The target is a putative zinc ribbon domain-containing protein from Weissella muntiaci, possibly a single domain of it.

Target sequence: MEKFCQSCAMPLNTKNLGSEQDGSASMMYCELCYQNGVFTNPEISFTEMLAVGKAGIDQSSSNFITKFMLKALYPASLKRTTRFKNAH

The binder is a nanobody, starting from: QVQLVESVGGLVQPGDSLRLSCAASGPLPVNTIMAWFRQVPGKEREFVSHIAPFGGIKYADSVEGRFTISRDSAKRTVYLQMNTLAPEDTAAYYCAAARWGWGISVDDLENYSWGQGTLVTVSS

Folding the sequences together gives this model.
């Protein structure tokens, strides 16, 4: 199992895994990005995913300094995902 | 969280169509998932449909092919077009919104902001 979603770069755990077409848990993607063997947001661009991810970090329970650091690192993290490493 | 206001539902006959709308009181964050749920008294809220950021759409099996979710971002409104209604579609319909993001589980209904609900009755 990947440590981070290979679509949106969020941390993976047993409660947020996506699903394959046969109903089994994804080893790579979160439930927000991947359901029934397909991406839920198939047309999303890197720039759009970047905006969505930063908004999500801002709404987390983390303190201001942690949010600032996570948002600063997020573009590089997203570029390293399987979905986006050859795009942008 | 923004407030969500559903349109008035109604009483319809089997086979009829009805369109529900849900307007947000203010700007929706770009990471907002909009959804419709329904609830028959005495049962838990049942997923109907959602529309994820930038267009991902999902339907419950019981409504796929008959219901259509759509969004007008300029009006901050999500719609549910309900065609070929049957008595089993009778329920309170709720507009809901959740934030896509880190530390958020979409399986947890406590992560949703809810509208007040609107009753749809399909006569038997």

The site combines a target helix, carrying Met49, Val52, Ala55 and Gln59, with loops around Met10, Leu32 and Thr40. Numbering is sequential along each chain, with no antibody scheme. All structures and outcomes here are computed, and real binding may differ. Each round edits the incumbent, the best design so far.

Round 1 tries Gly101Asn in the binder's CDR3, where glycine grazes the target's Met10 and Gly56. Introduced into the binder, it compromises predicted affinity. No reliable pose emerges; perhaps the amide fits poorly in this space.

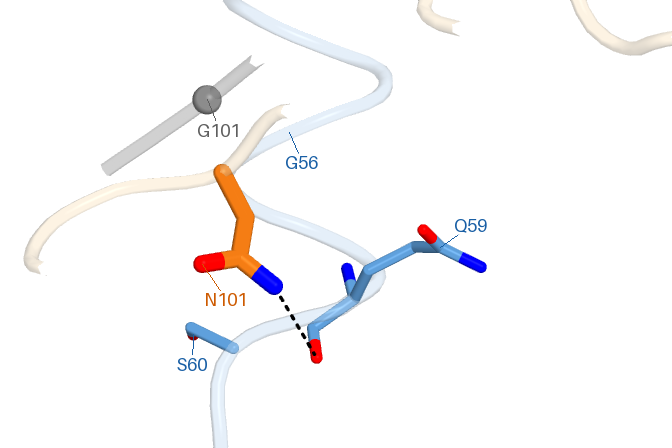
Gly101Asn near the target's Gly56, Gln59 and Ser60, with the old residue gray, the new orange and the target blue. The close-ups each come from a single predicted structure, whose polar contacts are dashed; a bond that most other predictions lack is treated as absent in the text.

Round 2 makes His50Met in CDR2, where histidine brushes the target's Gln35. Compared with the incumbent, it produces equivalent predicted binding. Methionine only skims target Leu32, suggesting a peripheral position, although binder Trp102 gains contact with target Gly56. The incumbent stays.

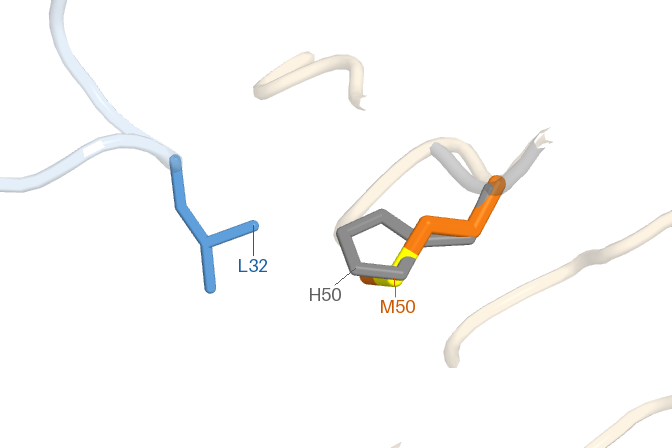
His50Met beside target Leu32, with the old binder laid onto the new pose.

Round 3 combines Asn31Gln + Phe54Arg + Arg99Ile. Asn31 in CDR1 rests on the target's Val52 and Ala55, Phe54 in CDR2 on its Ile44, Glu48 and Val52, and Arg99 in CDR3 hydrogen-bonds to its Gln59. On the target: probable large impairment. The model cannot place this variant confidently. Isoleucine cannot make arginine's hydrogen bond, but the blame could lie with any edit.

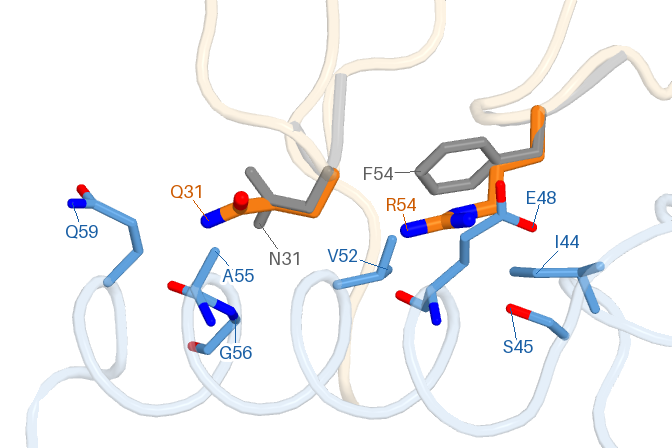
Phe54Arg and Asn31Gln near target Ile44, Glu48, Val52 and Ala55, with the variant laid onto the earlier pose.

Round 4 tests Phe54Tyr, on the ring lying against target Ile44, Glu48 and Val52. Predicted affinity is conserved. Tyrosine keeps the same partners, and its hydroxyl apparently adds little. Phenylalanine stays.

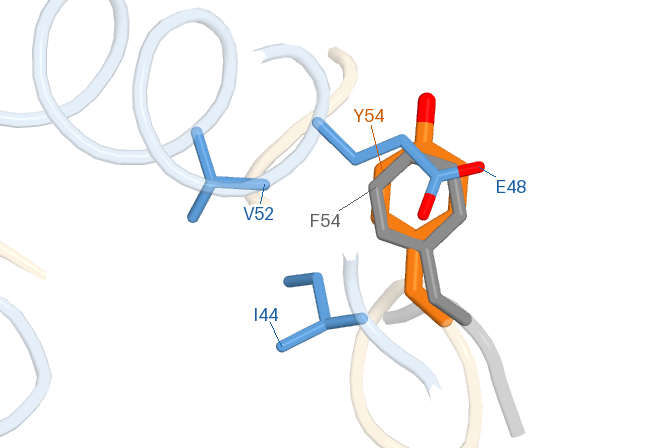
Phe54Tyr with target Ile44, Glu48 and Val52.

Round 5 makes Val106Leu in CDR3, where valine lightly meets target Glu31 and Leu32. Against the incumbent, modelled binding is equivalent. Leucine settles onto Leu32, a reasonable hydrophobic pairing, but too little changes for it to be kept.

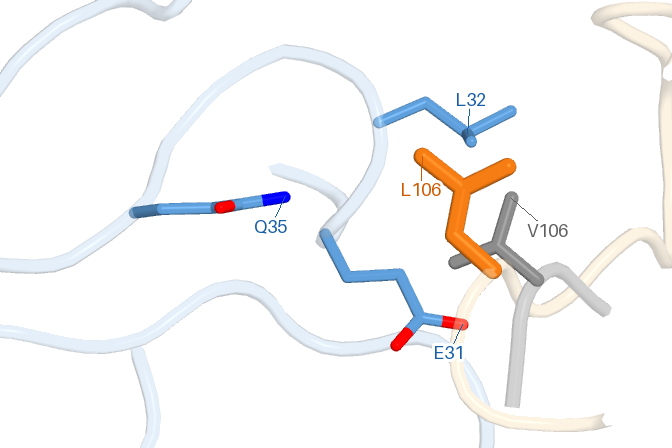
Val106Leu near target Glu31, Leu32 and Gln35.

Round 6 tries Asn31Ser, shortening the side chain that lies on target Val52 and Ala55. The computed verdict: probable impairment. The pose becomes uncertain, possibly because serine falls short of the helix surface that asparagine covers.

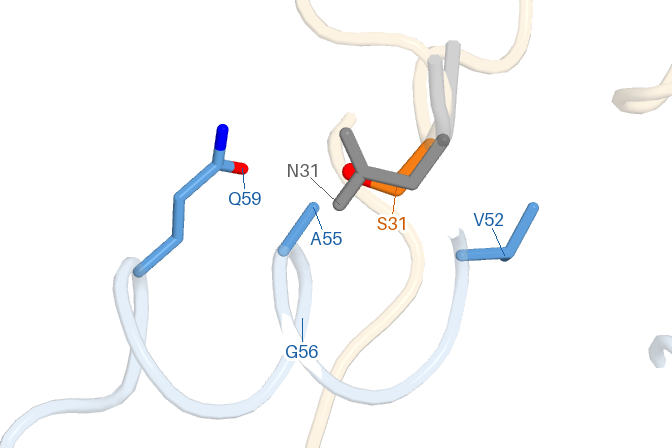
Asn31Ser beside target Val52, Ala55 and Gln59.

Round 7 brings Asn31Tyr + Pro53Thr + Trp100Thr. Asn31 meets target Val52 and Ala55, Pro53 in CDR2 grazes Asn41 and Val52, and Trp100 in CDR3 sits against Cys8, Leu32, Val52 and Gly53. Together they give a severely compromised predicted affinity, with no dependable pose. Losing tryptophan's broad hydrophobic face is a plausible cause, though it is not tested alone.

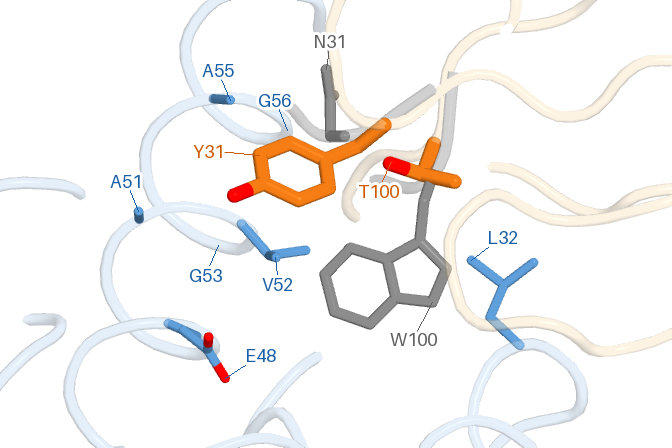
Trp100Thr and Asn31Tyr with target Leu32, Val52, Gly53 and Ala55.

Round 8 tries Gly101Asp, at the glycine skirting target Met10 and Gly56. Relative to the incumbent, looser binding is expected. Again the placement is unclear. Since neutral asparagine also fares poorly, their shared shape may matter more than charge.

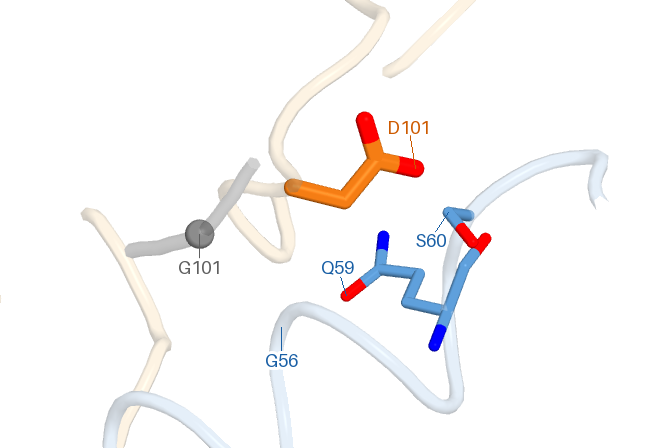
Gly101Asp near target Gly56, Gln59 and Ser60.

Round 9 makes Gly56Pro in the binder's CDR2, where glycine forms a backbone-to-backbone hydrogen bond with target Thr40. On the target: probable impairment. No convincing pose results. Proline lacks an amide hydrogen and restricts the backbone, so it may distort this loop.

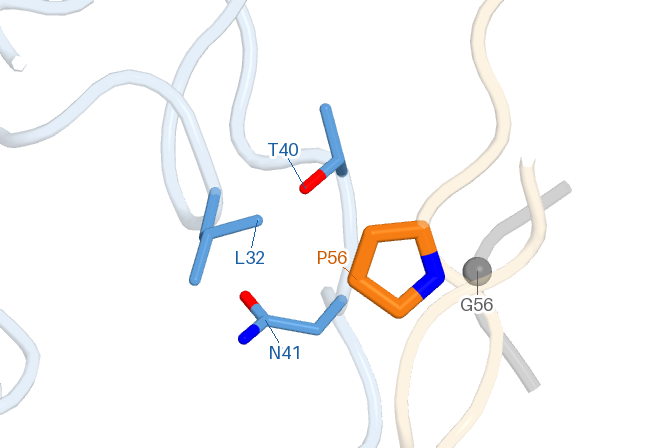
Binder Gly56Pro beside target Leu32, Thr40 and Asn41.

Round 10 tests Phe54Lys, replacing the ring on target Ile44, Glu48 and Val52. Predicted affinity is compromised, and the model finds no settled arrangement. Lysine might have paired with Glu48, but the hydrophobic neighbors seem to count for more.

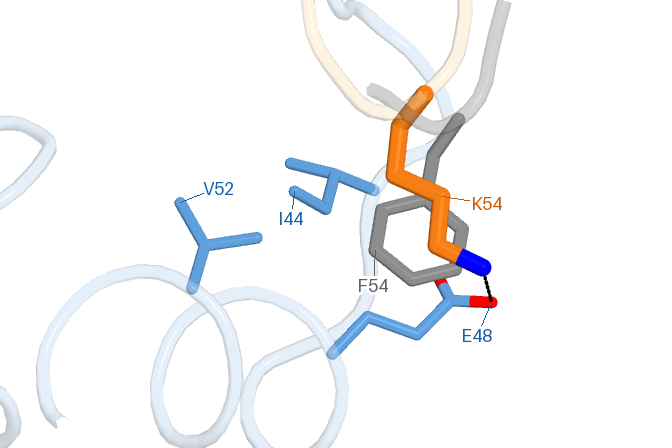
Phe54Lys with target Ile44, Glu48 and Val52.

Round 11 joins Asn31Asp + Phe54Leu + Gly56His. The original residues contact, respectively, the target's Val52 and Ala55, its patch around Ile44, and its Thr40 backbone. The variant is predicted to bind far more loosely than the incumbent. Without a trustworthy pose, the contacts cannot say which edit is responsible.

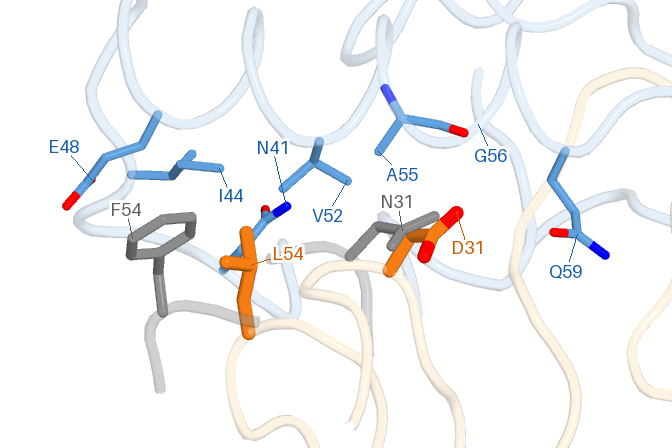
Phe54Leu and Asn31Asp near target Ile44, Glu48, Val52 and Ala55.

Round 12 tries Val106Ile, at the valine just reaching target Glu31 and Leu32. The modelled result: probable wash. Isoleucine presses against both, yet as with leucine, extra bulk seems to buy nothing. Valine remains.

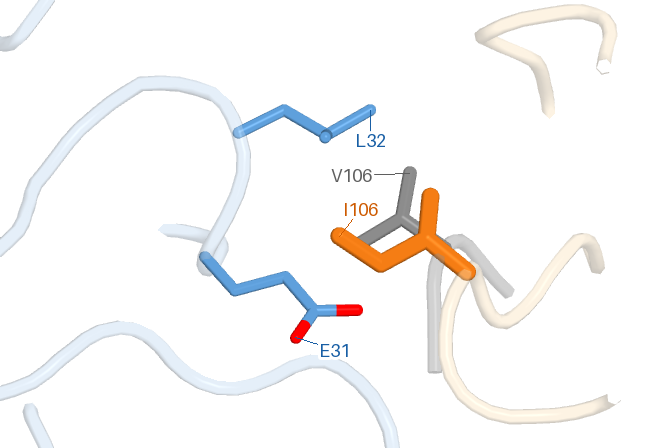
Val106Ile against target Glu31 and Leu32.

Round 13 combines Val30Met + Phe54Ser + Gly56Met. Val30 in CDR1 leans on target Val52, Phe54 covers the Ile44 patch, and binder Gly56 bonds to target Thr40. Predicted affinity is heavily compromised, and the pose is unresolved. Serine would leave hydrophobic surface uncovered, though the edits are confounded.

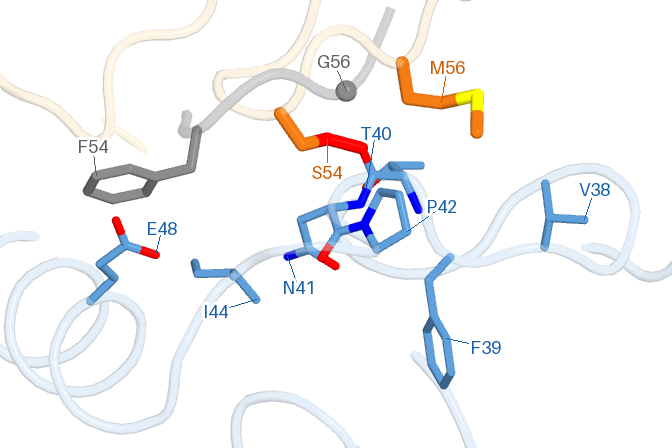
Phe54Ser and Gly56Met near target Thr40, Asn41, Ile44 and Glu48.

Round 14 takes Gly56Met alone, at the binder glycine bonded to the target's Thr40 backbone. Computed binding is equivalent to the incumbent's. The hydrogen bond gives way to contacts with target Leu32 and Asn41, so it appears replaceable. This edit alone does not explain round 13, and it is not carried forward.

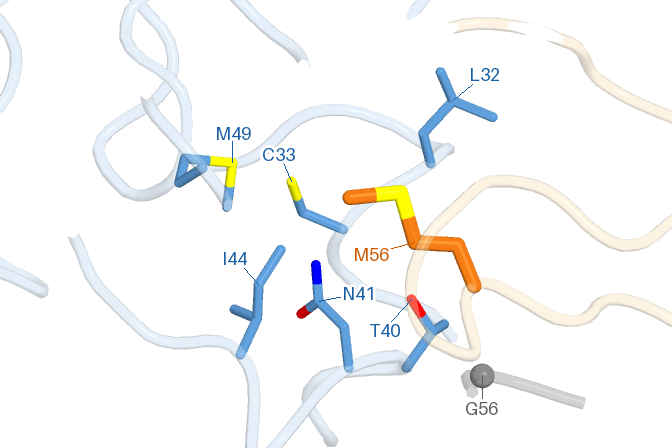
Binder Gly56Met with target Leu32, Thr40 and Asn41.

Round 15 makes Gly101Ser, where glycine makes glancing contact with target Met10 and Gly56. On the target: probable improvement. Serine lies against target Gln59 and hydrogen-bonds to its backbone. A small hydroxyl seems to fit where asparagine and aspartate do not. Binder Trp102 also gains target Gly56, and binder Ser105 bonds to the target's Lys15 backbone, while binder Lys58 loses target Gln35. This becomes the incumbent.

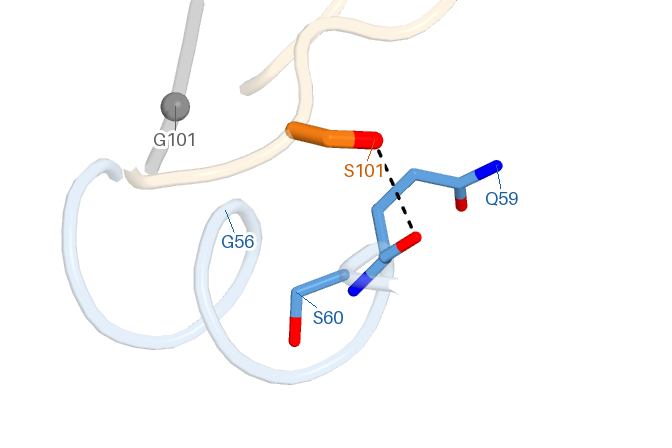
Gly101Ser beside target Gly56, Gln59 and Ser60.

Round 16 brings Met34Leu + Phe54Leu + Ile57Leu. Met34 in CDR1 has no steady target contact, and binder Ile57 in CDR2 skims target Gln35 and Thr40. In the new incumbent, Phe54 sits among target Cys8, Leu32, Ile44, Met49 and Val52, its backbone bonded to Asn41. Introduced together, the edits greatly improve predicted affinity.

Leu54 nestles against target Leu32, Cys33, Met49 and Val52, its backbone bond moving to Thr40, and binder Pro53 now rests on target Leu32. Leu34 stays clear of the target and Leu57 only brushes Gln35. Leucine may fit the pocket more snugly, but it also appeared in round 11's poor combination, and the other edits could help by shaping the loops. All three carry forward.

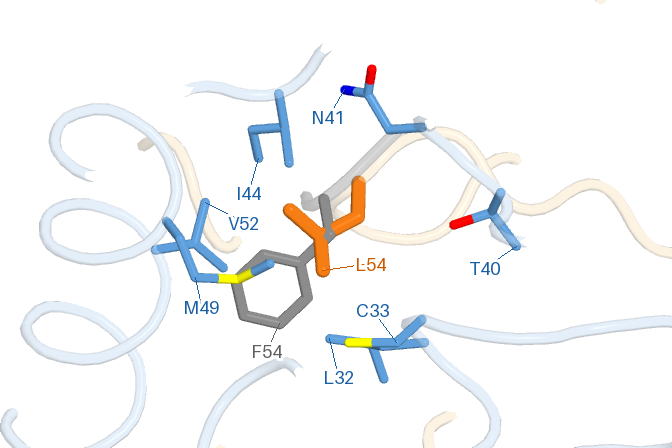
Phe54Leu among target Leu32, Cys33, Thr40, Met49 and Val52.

Round 17 tests Ile104Glu in CDR3, where isoleucine hardly reaches target Glu31. Compared with the incumbent, it produces tighter predicted binding. Glutamate only grazes target Met10, Asn16 and Glu31. Binder Trp100 gains packing on target Val52, while binder Ser105 loses it on Asn16. These contacts do not readily explain the gain; a polar residue may simply suit an exposed spot. The edit is kept.

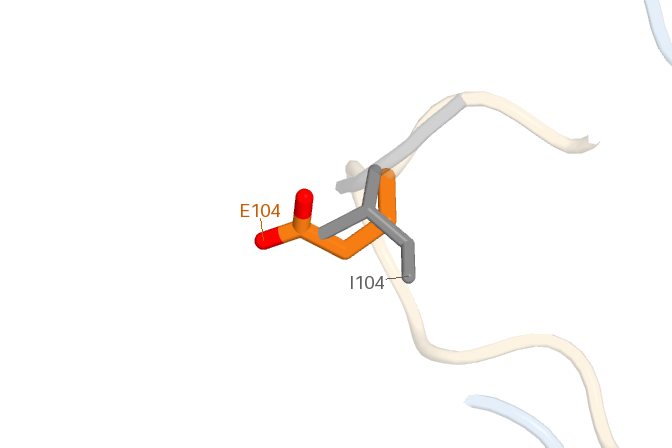
Ile104Glu, with no target residue close enough to draw.

Round 18 tries Leu54Gly, removing the side chain held by target Leu32, Cys33, Met49 and Val52. The computed verdict: probable large impairment. Glycine has only faint contact with target Asn41, Ile44 and Val52, and the Thr40 backbone bond disappears. Binder Lys58 regains target Gln35, but that apparently cannot offset an empty hydrophobic pocket. Leucine stays.

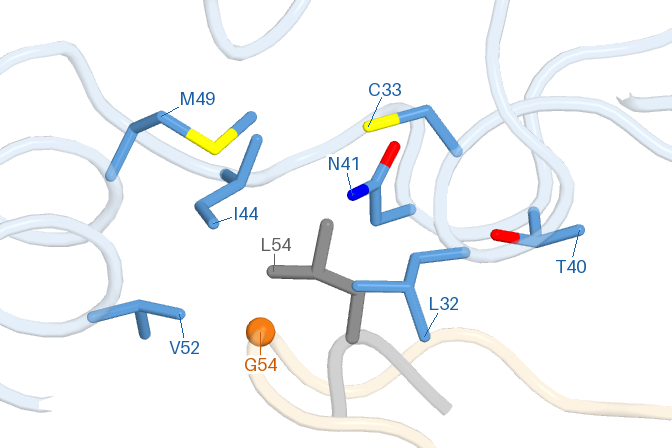
Leu54Gly with target Leu32, Cys33, Met49 and Val52.

Round 19 combines Val30Ile + Leu54Phe + Ser101Val. Val30 touches target Ala51 and Val52, Leu54 fills the pocket, and Ser101 bonds to the target's Gln59 backbone. Predicted affinity is sharply compromised, so the incumbent stands.

Ile30 adds target Ala55, Phe54 spreads to Cys8 and Ile44, and Val101 lies on Gln59 and Ser60. Binder Asp108 even gains a salt bridge to target Lys15. However, the hydrogen bonds from positions 54 and 101 are gone, as is binder Pro53's packing on target Leu32. Those losses may outweigh the added contact, though no edit can be singled out.

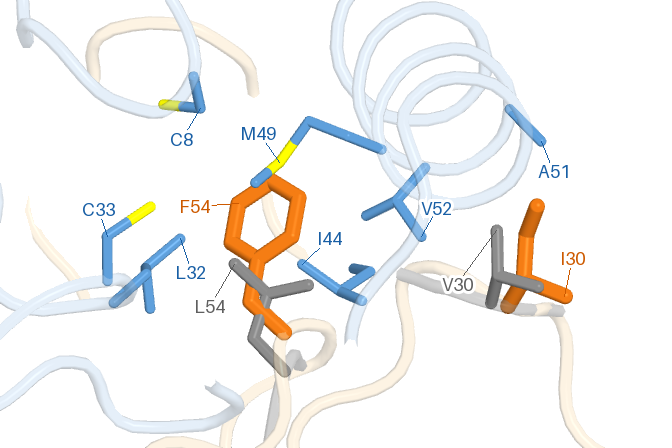
Leu54Phe and Val30Ile near target Leu32, Met49, Ala51 and Val52.

The overall best design comes from round 17 and carries Met34Leu + Phe54Leu + Ile57Leu + Gly101Ser + Ile104Glu. It is predicted to bind far better than the start, with a confidently modelled interface.

Final sequence: QVQLVESVGGLVQPGDSLRLSCAASGPLPVNTILAWFRQVPGKEREFVSHIAPLGGLKYADSVEGRFTISRDSAKRTVYLQMNTLAPEDTAAYYCAAARWSWGESVDDLENYSWGQGTLVTVSS

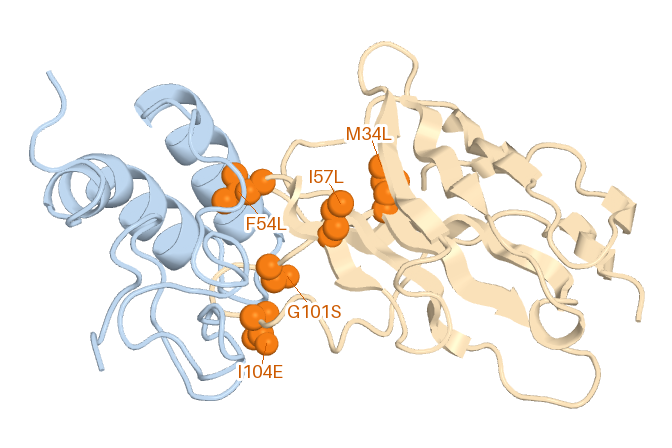
The final complex, with the target pale blue, the binder pale orange and the changed side chains as orange spheres.

For this target, the predictions favor a hydrophobic side chain at binder position 54, filling the pocket formed by target Leu32, Cys33, Met49 and Val52. The best design uses leucine, alongside Leu34 and Leu57. At binder position 101 they favor serine, small and able to bond to the target's Gln59 backbone, and at 104 glutamate over isoleucine.

The rest of the modelled interface relies on retained residues. Binder Asn31 bonds to the target's Ala55 backbone, and Arg99 to its Gln59. Binder Trp100 and Trp102 cover the surface between the target's Met10 loop and its helix, while Gly103, Ser105 and Val106 hydrogen-bond to target loops. Of these, only Asn31 and Val106 are tested singly.

The predictions disfavor glycine or lysine at binder position 54, asparagine or aspartate at 101, serine at 31 and proline at 56. Methionine at 50 or 56 and extra bulk at 106 are tolerated but bring no expected gain.